Editing a minibinder against a phosphatase 2A regulatory subunit

The target is the serine/threonine-protein phosphatase 2A 56 kDa regulatory subunit, epsilon isoform.

Target sequence: MDCANVPSSDQEELFIRKLRQCCVAFDFMDPVADLKGKEIKRATLNELVDHITTGRGVLTEPVYPEIIKMISANLFRTLPPSENPDFDPEEDDPTLEASWPHLQLVYEFFLRFLESSDFQPTIGKKVIDQKFVLQVLDLFDSEDPRERDYLKTVLHRIYGKFLGLRE

Starting minibinder: GVRELSVKEAFVFLLGLGMNYGEEMDDGTLDELAEIFPELFDVLMSDDAARRRRVARRAQRRLLRIQRILEARRRRRLRRQQ

Every structure and binding outcome here is a computational estimate, and none has been measured.

Do alanine in place of the binder's Val12 and leucine in place of its Phe37 make a better, worse or equivalent binder? Val12 touches target Gln130 and Leu134, while Phe37 lies against target Leu155, His156 and Tyr159. The prediction is a far worse binder. Ala12 still reaches both partners, but Leu37 keeps only Tyr159, making the missing ring the likelier cause.

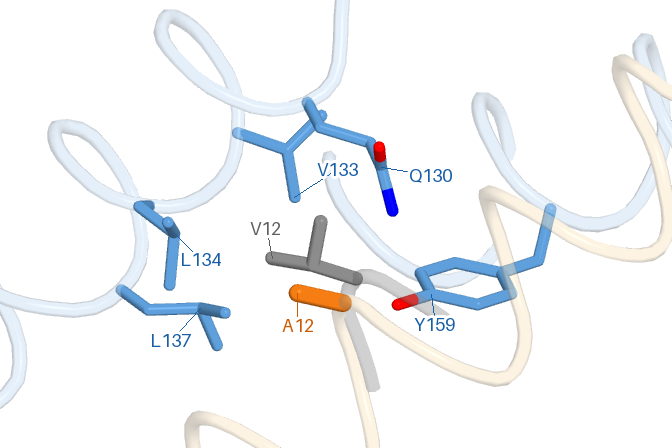
Alanine in place of Val12 near target Gln130 and Leu134, with the old side chain gray, the new one orange and target residues blue. Throughout, dashed lines are the polar contacts of just the one model drawn; a bond that most other predictions lack is treated as absent in the text.

Would alanine in place of Leu30, beside target Arg166, and arginine in place of Met45, against target Phe140, Arg148 and Lys152, weaken or strengthen binding? It is predicted to be much weaker. Arg45 forms hydrogen bonds to the target's backbone, but repulsion from Arg148 may outweigh them.

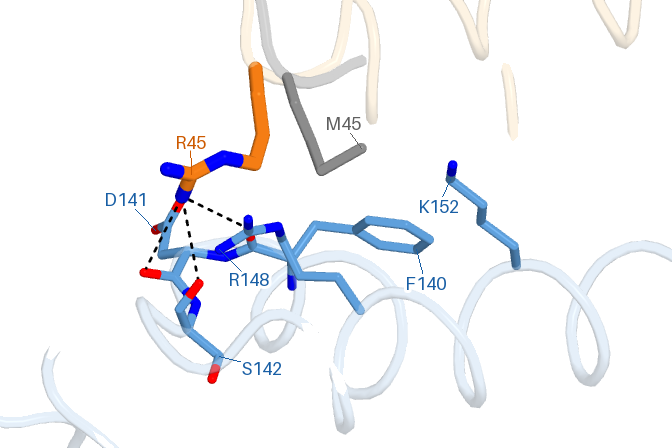
Arginine in place of Met45, near target Phe140 and Arg148.

What is the impact of glycine in place of Leu14 and isoleucine in place of Phe37? Leu14 meets target Tyr159 and Leu163, next to Phe37's patch. The modelled impact is strongly negative. Gly14 makes almost no contact, and Ile37 reaches Leu163 but loses target Leu155 and His156. Glycine may also destabilize the binder's first helix.

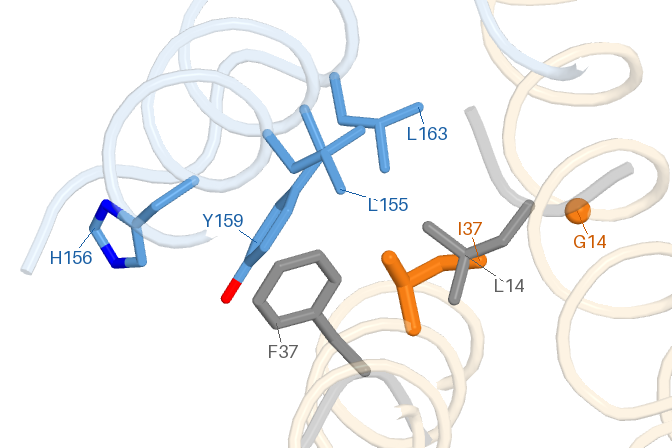
Glycine in place of Leu14 and isoleucine in place of Phe37, around target Tyr159 and Leu163.

What word describes glutamine in place of Leu33 with glutamate in place of Leu44? Leu33 grazes target Tyr159 and Leu163, and Leu44 rests against target Leu137 and Phe140. Decline, and a steep one, says the prediction. No reliable bound arrangement emerges, though burying a charge against that oily patch would plausibly be costly.

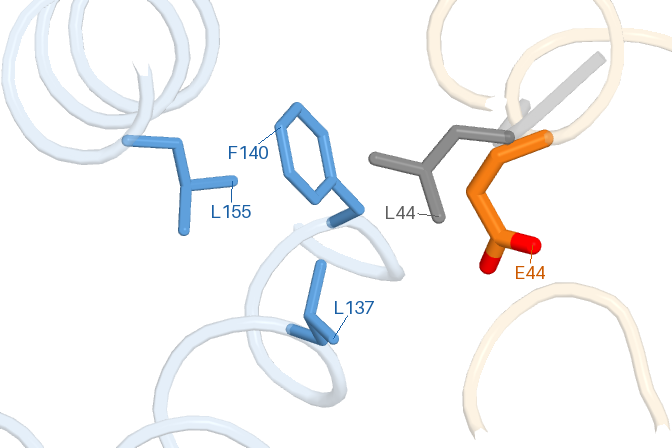
Glutamate in place of Leu44, near target Leu137 and Phe140.

Is binding tighter or looser with arginine in place of both Lys8 and Leu30? Lys8 touches target Leu137 and forms salt bridges with target Asp138 and Asp141, while Leu30 leans on target Arg166. Tighter, by prediction, so this replaces the starting design as the current lead. Arg8 keeps the same partners, Arg30 only brushes the target, and binder Phe11 gains contact with target Tyr159. Arginine's broad charged tip may suit the aspartates, but neither edit can take sole credit.

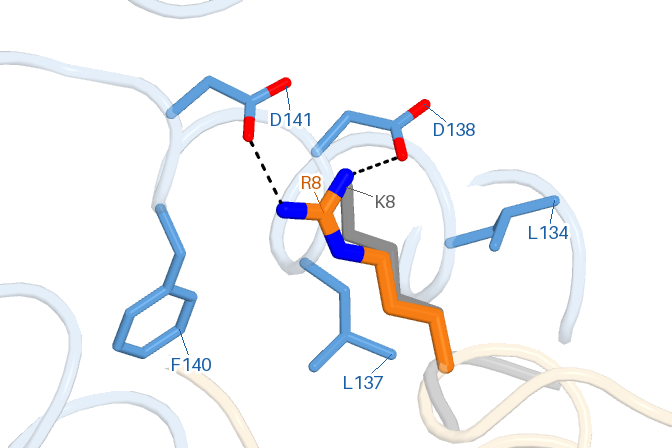
Arginine in place of Lys8, near target Asp138 and Asp141.

Do valine in place of Leu14 and methionine in place of Phe41 improve on the current lead? Leu14 touches target Tyr159 and Leu163, and Phe41 covers target Lys152, Leu155 and His156. The computed result is a worse binder. Val14 loses Leu163 and Met41 loses His156, suggesting that both fill their spaces less well.

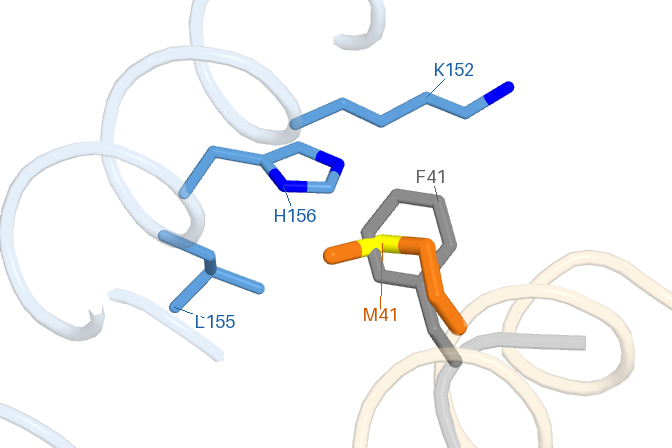
Methionine in place of Phe41, near target Lys152, Leu155 and His156.

Would binding be weaker or stronger with tryptophan in place of Phe11 and leucine in place of Phe41? Phe11 contacts target Leu137, Leu155 and Tyr159, sharing Leu155 with Phe41. Weaker is the prediction. Trp11 trades Tyr159 for target Val133, and binder Leu15 also loses Tyr159. Leu41 keeps its partners, so the larger ring may be disturbing the fit.

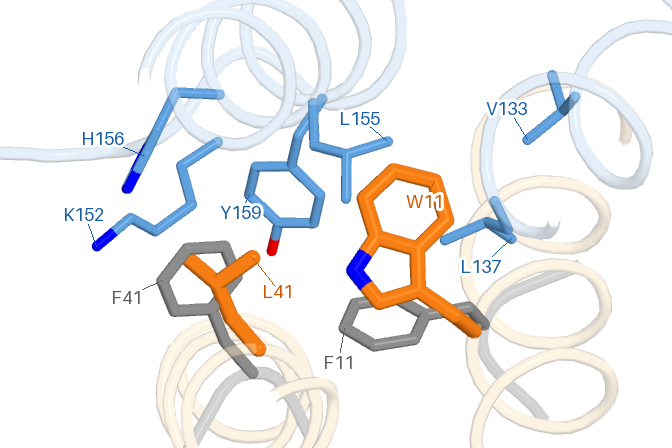
Tryptophan in place of Phe11 and leucine in place of Phe41, near target Val133 and Leu155.

How do tryptophan in place of Leu15 and leucine in place of Phe37 affect binding? Leu15 nestles among target Val133, Ile158, Tyr159 and Phe162, while Phe37 spans target Leu155, His156, Tyr159 and Leu165. The expected effect is sharply negative. Trp15 adds target Leu163, but Leu37 again holds only Tyr159, and binder Arg8 loses its bridge to target Asp138. Lost ring contacts and crowding could both contribute.

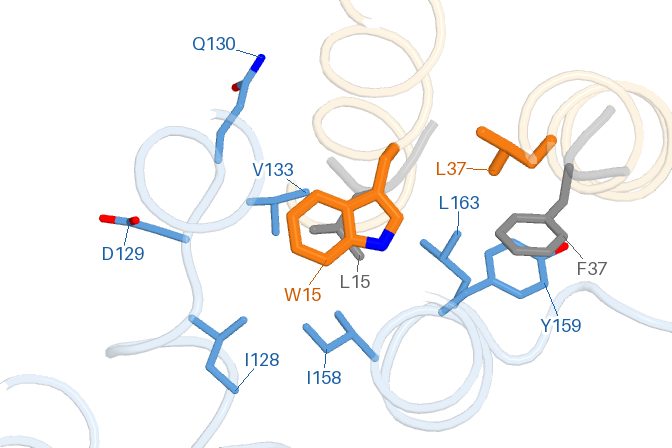
Tryptophan in place of Leu15 and leucine in place of Phe37, near target Ile158 and Tyr159.

What follows from isoleucine in place of Arg8 and phenylalanine in place of Ala34? Arg8 pairs with target Asp138 and Asp141, and Ala34 skims target Leu165. A large predicted decline, with no dependable structure to inspect. Isoleucine cannot form salt bridges, and the new ring may lack room.

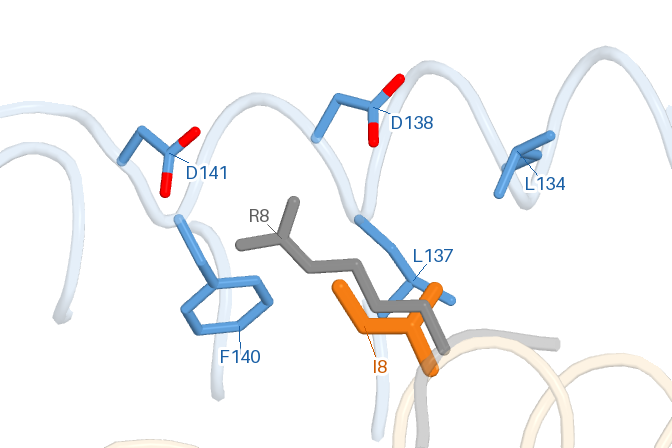
Isoleucine in place of Arg8, near target Asp138 and Asp141.

Do alanine in place of Val12 and arginine in place of Phe13 tighten or loosen binding? Val12 touches target Gln130 and Leu134, whereas Phe13 has no consistent partner. Modelled binding is tighter, and both edits join the current lead. Ala12 keeps Leu134, Arg13 grazes Gln130, and binder Arg8 gains a hydrogen bond to the backbone of target Leu137. A smaller residue may let the helix settle closer, which would point to Leu37 as the first step's problem.

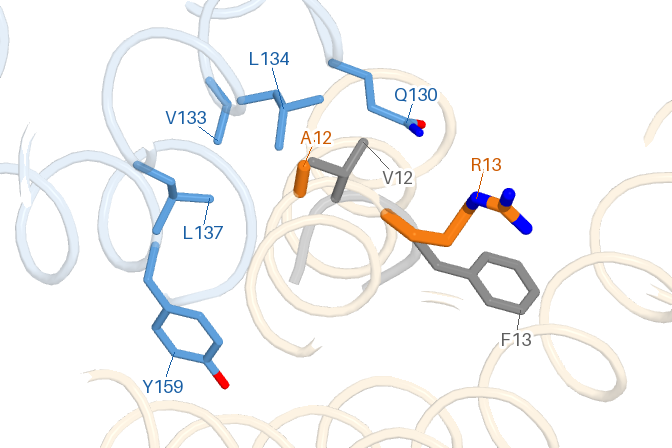
Alanine in place of Val12 and arginine in place of Phe13, near target Gln130 and Leu134.

Is the binder better, worse or equivalent with valine in place of both Ala12 and Arg30? Ala12 meets target Leu134, and Arg30 now hydrogen-bonds to the backbone of target Leu165. Far worse, as computed. Val30 swaps that bond for contact with target Arg166, while Val12 regains target Gln130 and may nudge the helix outward.

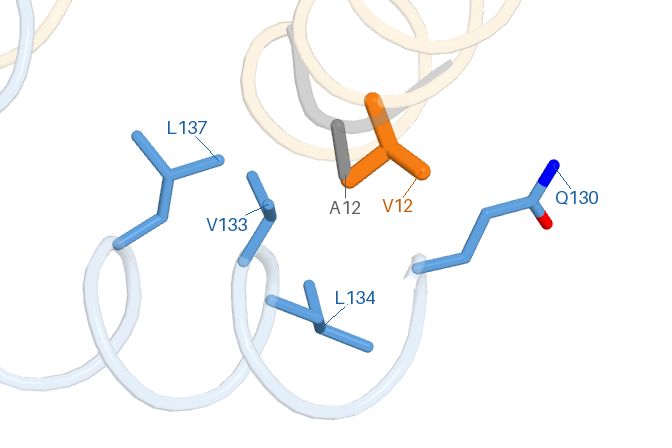
Valine in place of Ala12, near target Gln130 and Leu134.

Would lysine in place of Arg13 and isoleucine in place of Met19 give weaker or stronger binding? Arg13 hardly reaches target Gln130, while Met19 contacts target Ile128, Asp129, Val133 and Phe162. Stronger, by prediction, making this the current lead. Lys13 stays peripheral, and Ile19 exchanges Val133 for target Lys125. Its stiffer, branched shape may fit better, though the contacts offer no clear explanation.

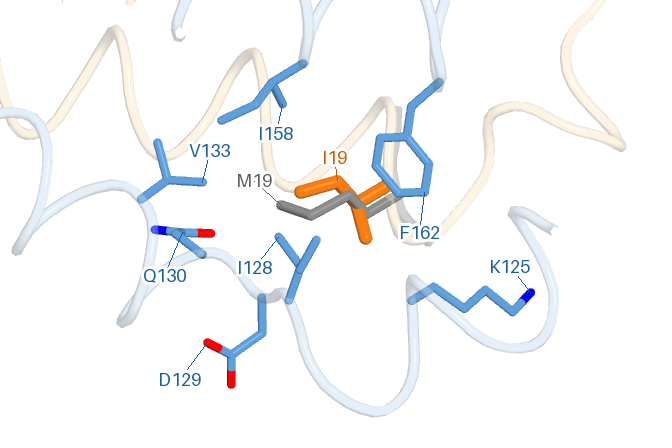
Isoleucine in place of Met19, near target Lys125, Ile128 and Phe162.

What is the effect of glycine in place of Ala12, beside target Leu134, and aspartate in place of Met25, against target Leu163? Strongly negative, the model predicts. Gly12 makes only glancing contact and Asp25 finds no lasting partner, so lost hydrophobic contact and a floppier helix are plausible causes.

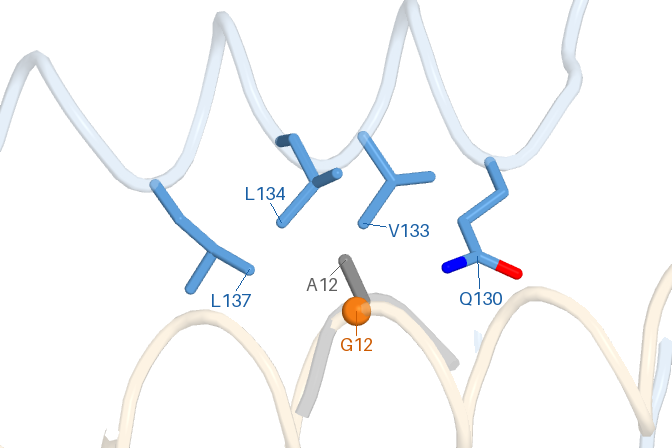
Glycine in place of Ala12, near target Leu134.

What change comes from isoleucine in place of Phe11 and arginine in place of Lys13? Phe11 now touches target Leu137 and Leu155, and Lys13 brushes target Gln130. None, or nearly so, in predicted binding, and the current lead stays. Ile11 keeps only Leu137 while Arg13 settles against Gln130, changes that may be minor or may cancel.

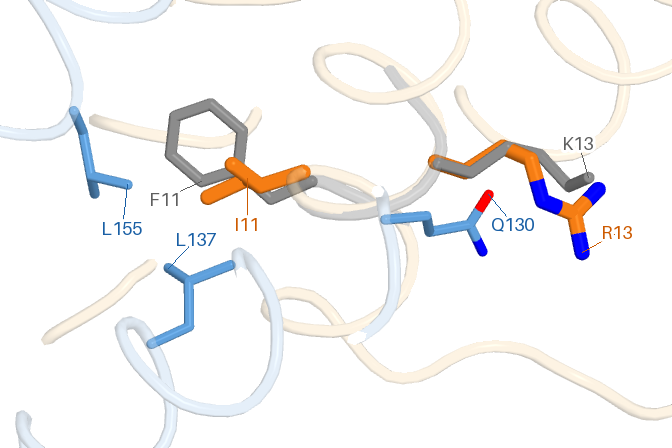
Isoleucine in place of Phe11 and arginine in place of Lys13, near target Gln130, Leu137 and Leu155.

Is binding tighter or looser with valine in place of Ala12 and arginine in place of Ile19? Ala12 touches target Leu134, and Ile19 sits among target Lys125, Ile128, Asp129 and Phe162. Much looser, as modelled. Arg19 hydrogen-bonds to the backbone of Lys125 but loses Ile128. Its charge may suit this partly oily site poorly, and Val12, back against target Gln130, may again be too bulky.

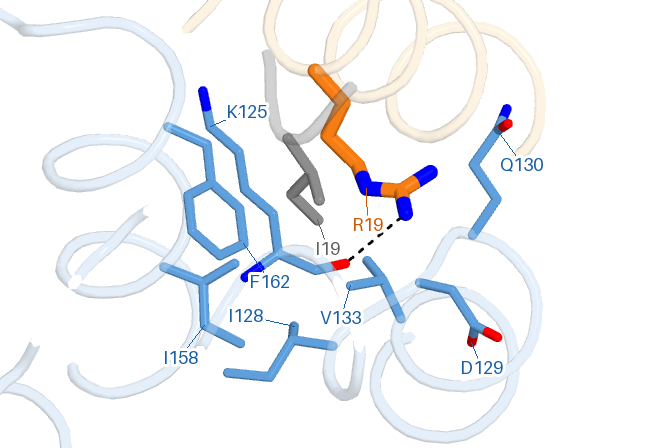
Arginine in place of Ile19, near target Lys125, Ile128 and Phe162.

The best design overall carries Arg8, Ala12, Lys13, Ile19 and Arg30, and is predicted to bind far better than the start.

Final sequence: GVRELSVREAFAKLLGLGINYGEEMDDGTRDELAEIFPELFDVLMSDDAARRRRVARRAQRRLLRIQRILEARRRRRLRRQQ

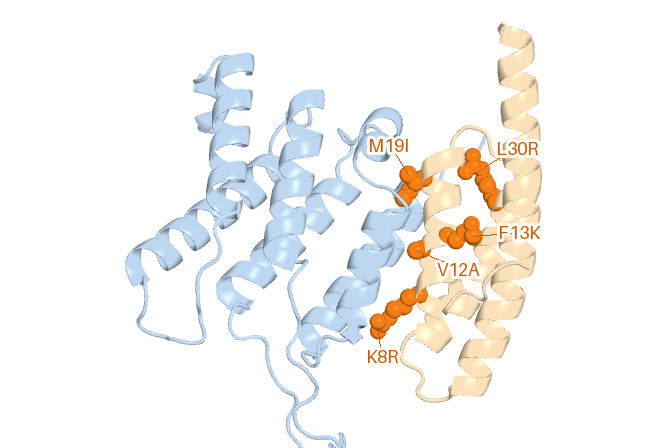
The final complex, with the target pale blue, the binder pale orange and side chains that differ from the start as orange spheres.

Because edits come in pairs, preferences at single positions are inferences. The predictions favor a hydrophobic face built mainly from two binder helices. Leu14, Leu15 and Phe37 surround target Tyr159, Phe41 covers target Leu155 and His156, and Leu44 and Met45 meet target Phe140. They also favor binder Arg8 opposite target Asp138 and Asp141, alanine over valine or glycine at position 12, hydrophobic side chains at 19 and 25, and an Arg30 that can reach the target's backbone. Positions 11 and 13 seem more forgiving, accepting isoleucine and arginine together.

The predictions argue against removing the rings at binder positions 37 and 41, shortening Leu14, adding bulk at 11, 15 or 34, and putting charge at 19, 25, 44 or 45.